Q: The target is a peptidyl-prolyl cis-trans isomerase: MTAQNGSTVKVHYTGTLKEDGSQFDSSEGREPLEFKLGEGMVIAGFEKAVIGKSAGDTVTVEIPPEEGYGSPSEELVFQVRREQLPPTVELEEGIMLEIRTEDGQPAYVRVTEFDEELVTLDGNHPLSGQTLVFDIEIVEVA
The starting antibody Fv, numbered sequentially along each chain, is: VH: QVQLQESGPGLVKPSQTLSLTCSFSGFSSSNSTPAIGWIRQPSGKGLEWLAHIYSYPAKFYNPSLKSRLTISKDTSKNQVSLKITSVTAADTAVYFCAHLFELVQVFDYWGQGTLVTVSS VL: DIQMTQSTSSLSASVGDRVTITCRASQSISKYLNWYQQKPGKAVKLLIYYASFLYSGVPSRFSGSGSGTDYTLTISSLQQEDFATYFCQQNYSYPWTFGQGTKLEIK

A: Every structure and outcome here is computed, and none is measured.

Q: Trial 1 is VH Y56V, in CDR-H2. Is binding stronger or weaker?

A: Weaker, by prediction, so the starting design remains the baseline. The tyrosine rests against target loop residues P126 and L127, whereas the valine variant cannot be placed reliably on the target. A short, branched side chain probably cannot cover this nonpolar patch as the ring does.

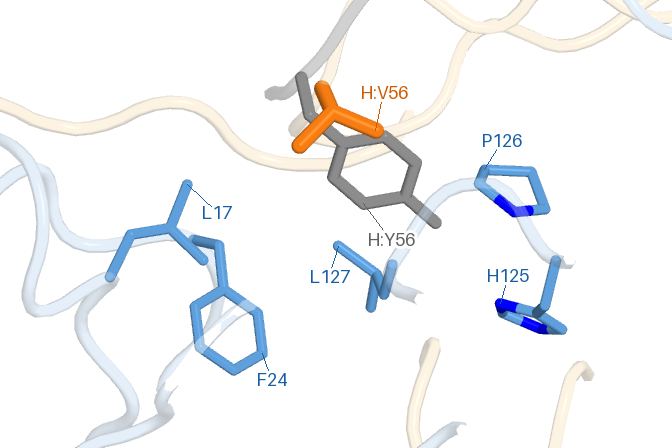
VH Y56V near target F24, P126 and L127, with the old side chain gray, the new one orange and target residues blue. Here and below, any dashes link polar atoms that lie close in one sampled model; the discussion ignores those that don't recur across predictions.

Q: What does VH A58L, in the same loop, do to the interaction?

A: It loosens the modelled interaction. Alanine sits against target P126, and with leucine no dependable binding arrangement emerges. Both side chains are nonpolar, so the extra bulk is the likelier problem.

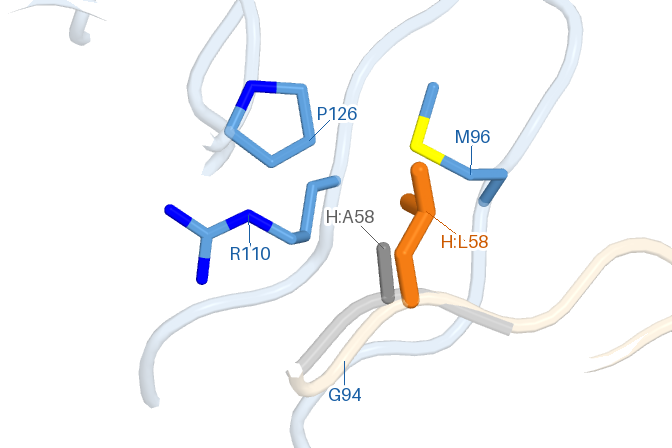
VH A58L with target G94, M96, R110 and P126.

Q: Is the VH F27E version, changed in CDR-H1, a better binder than the baseline?

A: No, they are predicted to be on par, and the baseline stays. Phenylalanine only grazes target R30, and glutamate only grazes target E28. Neighbouring VH S28 loses its hydrogen bond to target Q23 at no evident cost. Position 27 seems peripheral enough to tolerate very different chemistry.

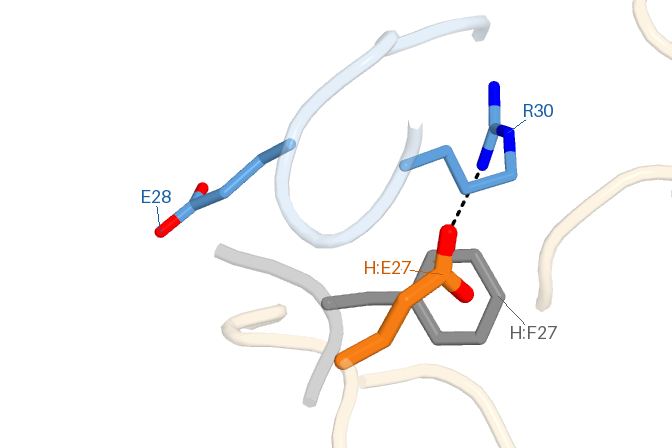
VH F27E with target E28 and R30.

Q: Does VH F60E, in CDR-H2, leave affinity intact?

A: No, predicted affinity drops. Phenylalanine lies against M96 on a target strand, and the glutamate variant's placement is too uncertain to read contacts from. One possible cost is pulling a charged group out of water to sit beside a nonpolar methionine.

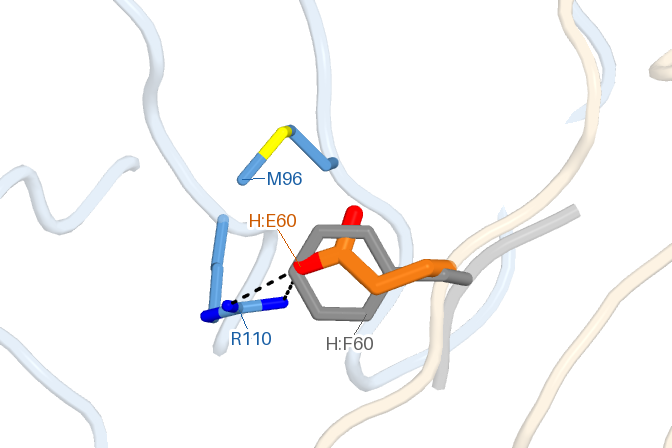
VH F60E with target M96 and R110.

Q: Where does VH A58N land relative to the baseline?

A: Below it in the predictions. The alanine contact with target P126 gives way to a complex of uncertain geometry. Polar asparagine and nonpolar leucine both fare worse at this CDR-H2 position, which suggests that small size matters more than polarity.

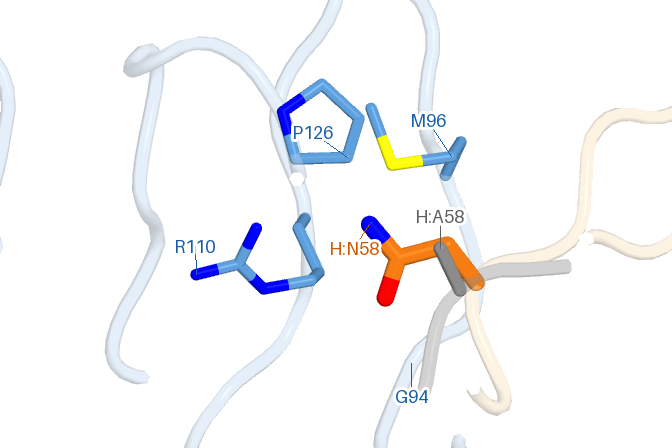
VH A58N with target G94, M96, R110 and P126.

Q: Trial 6 is VL Y55H, in CDR-L2. Stronger or weaker?

A: Binding is predicted to be stronger, and this variant becomes the baseline. Tyrosine brushes target R30 and E31, while the smaller histidine brushes only E31. Histidine might suit that acidic neighbour, but such faint contacts do not explain the gain.

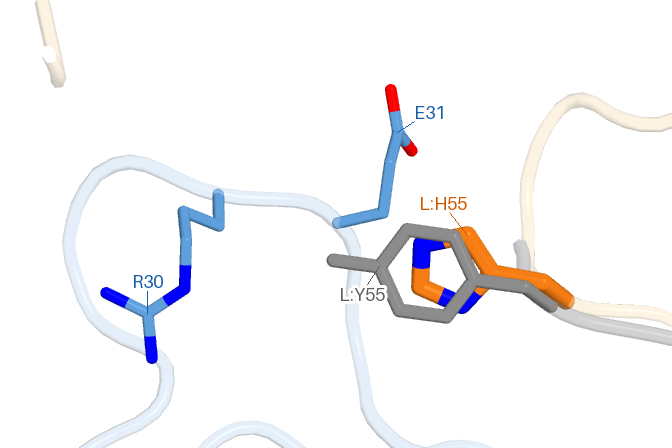
VL Y55H with target R30 and E31.

Q: Say what VH S32L, in CDR-H1, does to the interaction.

A: It is expected to loosen it, so serine stays. Serine hydrogen-bonds to the backbone of target Q23, and the leucine variant has no convincing fit. Leucine's side chain cannot make that bond and may also crowd the target loop.

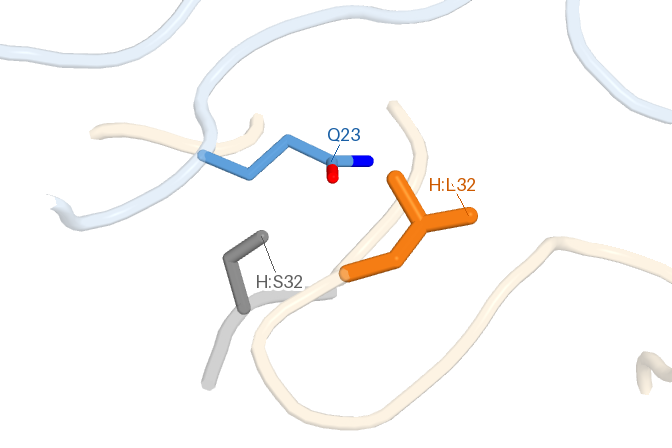
VH S32L beside target Q23.

Q: Does VL Y50E, in CDR-L2, make a better binder?

A: No, a far poorer one by prediction. Tyrosine presses against target M41, and with glutamate the binding geometry is unresolved. Aromatic rings pair well with methionine, so the replacement plausibly gives up useful packing while adding negative charge near target E39.

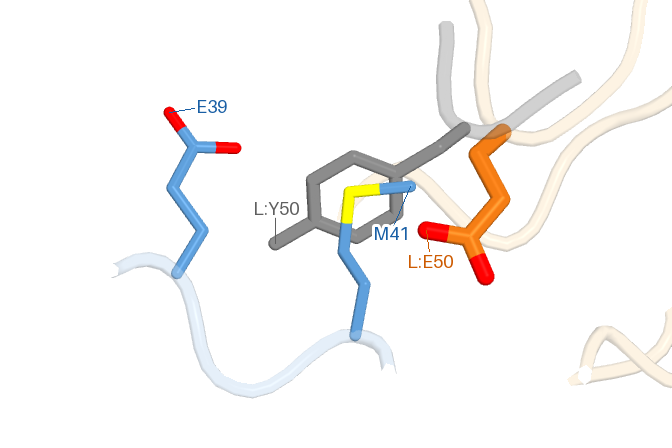
VL Y50E with target E39 and M41.

Q: Is affinity preserved with VL S56N, also in CDR-L2?

A: No, computed affinity falls sharply. In the baseline, serine nestles against target E31 and hydrogen-bonds to the backbone of target P32. The asparagine variant yields no trustworthy complex. Its amide can form hydrogen bonds too, so the site probably depends on serine's compact size and geometry.

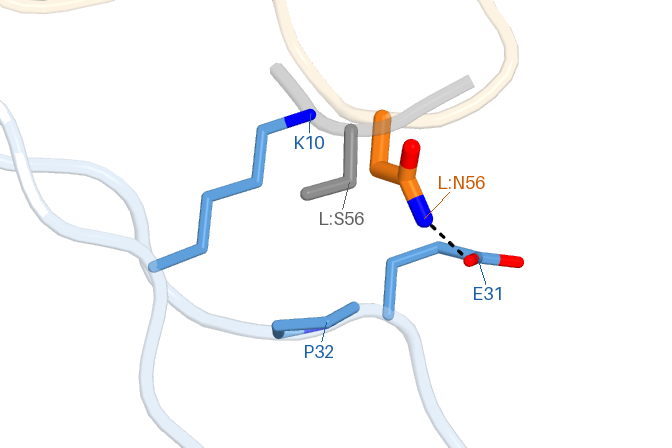
VL S56N with target K10, E31 and P32.

Q: Where does VL Y32W, in CDR-L1, land?

A: Level with the baseline in predicted binding, and it is not kept. Tyrosine skims target G40, and tryptophan skims target M41. Elsewhere, VH Y109 gains contact with target R30, without a clear benefit. The larger ring apparently finds little extra surface to use.

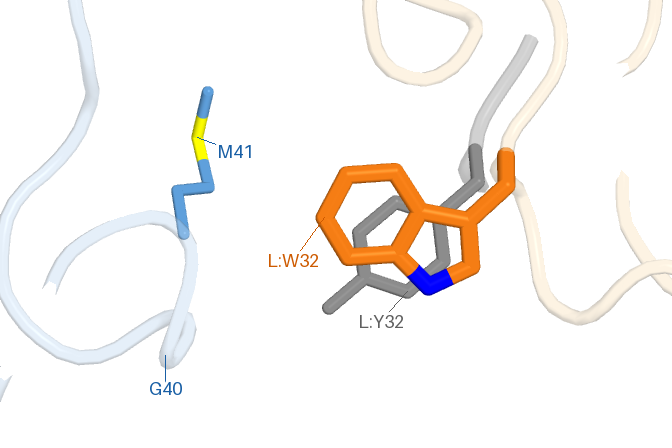
VL Y32W with target G40 and M41.

Q: Trial 11 is VH E102V, in CDR-H3. Is binding stronger or weaker?

A: Much stronger, as modelled, and the replacement joins VL Y55H in the baseline. Glutamate lies against target D25 and hydrogen-bonds to it through its own backbone. Valine keeps both interactions and adds packing against target F24. The gain probably comes from removing repulsion between two acids and giving the phenylalanine a nonpolar partner. It comes despite VH L103 losing contact with target L33, and VL Y49 losing its packing against target E34.

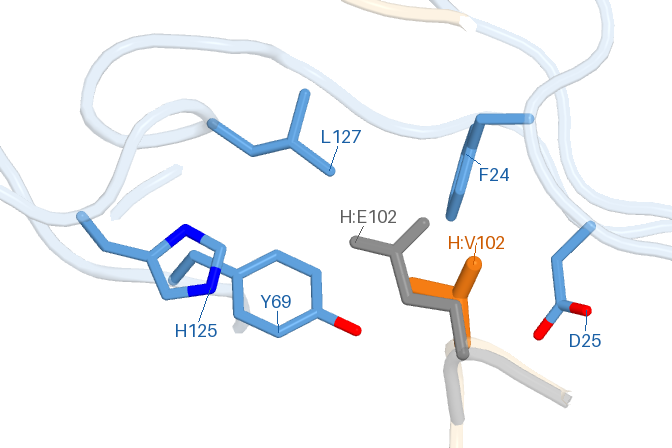
VH E102V with target F24, D25, Y69, H125 and L127.

Q: What does VL Y94V, in CDR-L3, do to the interaction?

A: Nothing notable; the predicted interaction holds, and the baseline keeps tyrosine. Either residue leans on target Y108 and hydrogen-bonds to it through the binder's backbone, which suggests the ring is dispensable. VH S29 also picks up a backbone hydrogen bond to target Q23, with no overall gain.

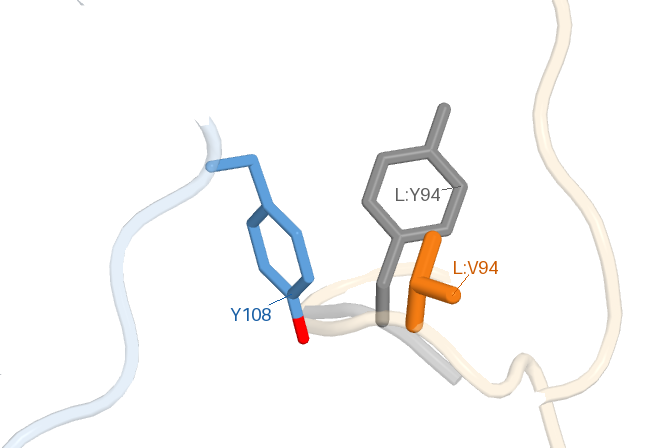
VL Y94V beside target Y108.

Q: Is the VH F60N version, changed in CDR-H2, a better binder than the baseline?

A: Yes, it is predicted to bind better, and it becomes the baseline. Asparagine retains phenylalanine's contact with target M96 and adds a hydrogen bond to target R110. Its neighbours adjust: VH P57 loses a backbone hydrogen bond to that arginine, VH K59 gains one, and VH A58 now packs against it. VL Y94 shifts its packing from target Y108 to M96.

Since glutamate fares worse here, polarity alone seems insufficient. A shorter, neutral amide may engage the arginine without putting a charge beside the methionine.

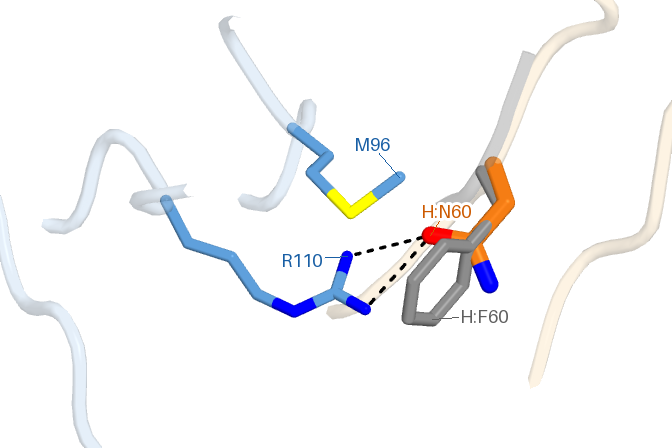
VH F60N with target M96 and R110.

Q: Does VH F101V, in CDR-H3, leave affinity intact?

A: Yes, computed affinity is about the same, and the baseline is unchanged. Phenylalanine fits against target Y13, S27 and L33, whereas valine makes only glancing contact with target Y13, D25 and R30. New packing between VH D108 and target R30 may compensate, but the contacts do not fully explain why losing the ring costs so little.

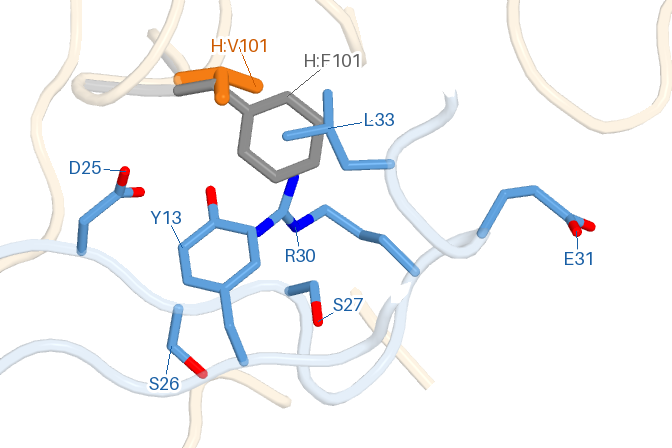
VH F101V with target Y13, D25, S27, R30 and L33.

Q: Which design is best overall?

A: The one carrying VH F60N + VH E102V + VL Y55H, which is predicted to bind far better than the start. Its sequence is: VH: QVQLQESGPGLVKPSQTLSLTCSFSGFSSSNSTPAIGWIRQPSGKGLEWLAHIYSYPAKNYNPSLKSRLTISKDTSKNQVSLKITSVTAADTAVYFCAHLFVLVQVFDYWGQGTLVTVSS VL: DIQMTQSTSSLSASVGDRVTITCRASQSISKYLNWYQQKPGKAVKLLIYYASFLHSGVPSRFSGSGSGTDYTLTISSLQQEDFATYFCQQNYSYPWTFGQGTKLEIK

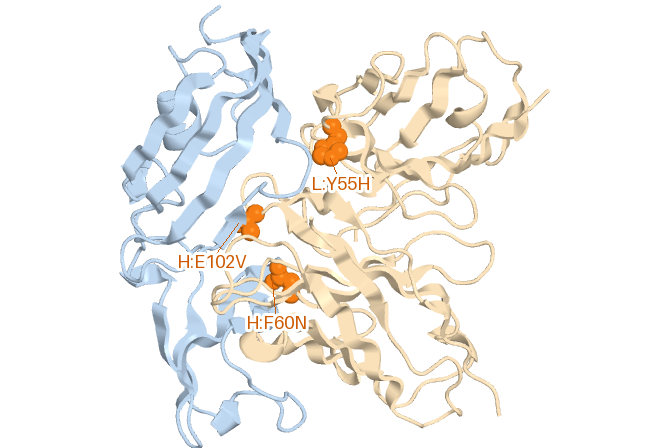
The whole final complex, with the target pale blue, the binder pale orange and side chains that differ from the start as orange spheres.

Q: What does this target want from a binder?

A: In CDR-H3, the predictions favor nonpolar valine over glutamate at VH 102, beside target F24 and D25. In CDR-H2, they favor an aromatic ring at VH 56, a small side chain at VH 58 and a neutral amide at VH 60. Serines suit VH 32 and VL 56, where they hydrogen-bond to target backbone. Tyrosine suits VL 50, against target M41, and histidine is preferred at VL 55 for unclear reasons.

The modelled interface also rests on positions these trials leave untested. VH L103 meets target Y13, V42, I43 and F46, while VL Y49 and F53 help cover target M41. Salt bridges join VH K59 to target E92 and VH D108 to target R30. VH 27, VH 101, VL 32 and VL 94 each tolerate the one replacement tried.

The predictions argue against glutamate at VH 60, VH 102 or VL 50, against trimming VH 56 to valine, and against enlarging VH 32, VH 58 or VL 56.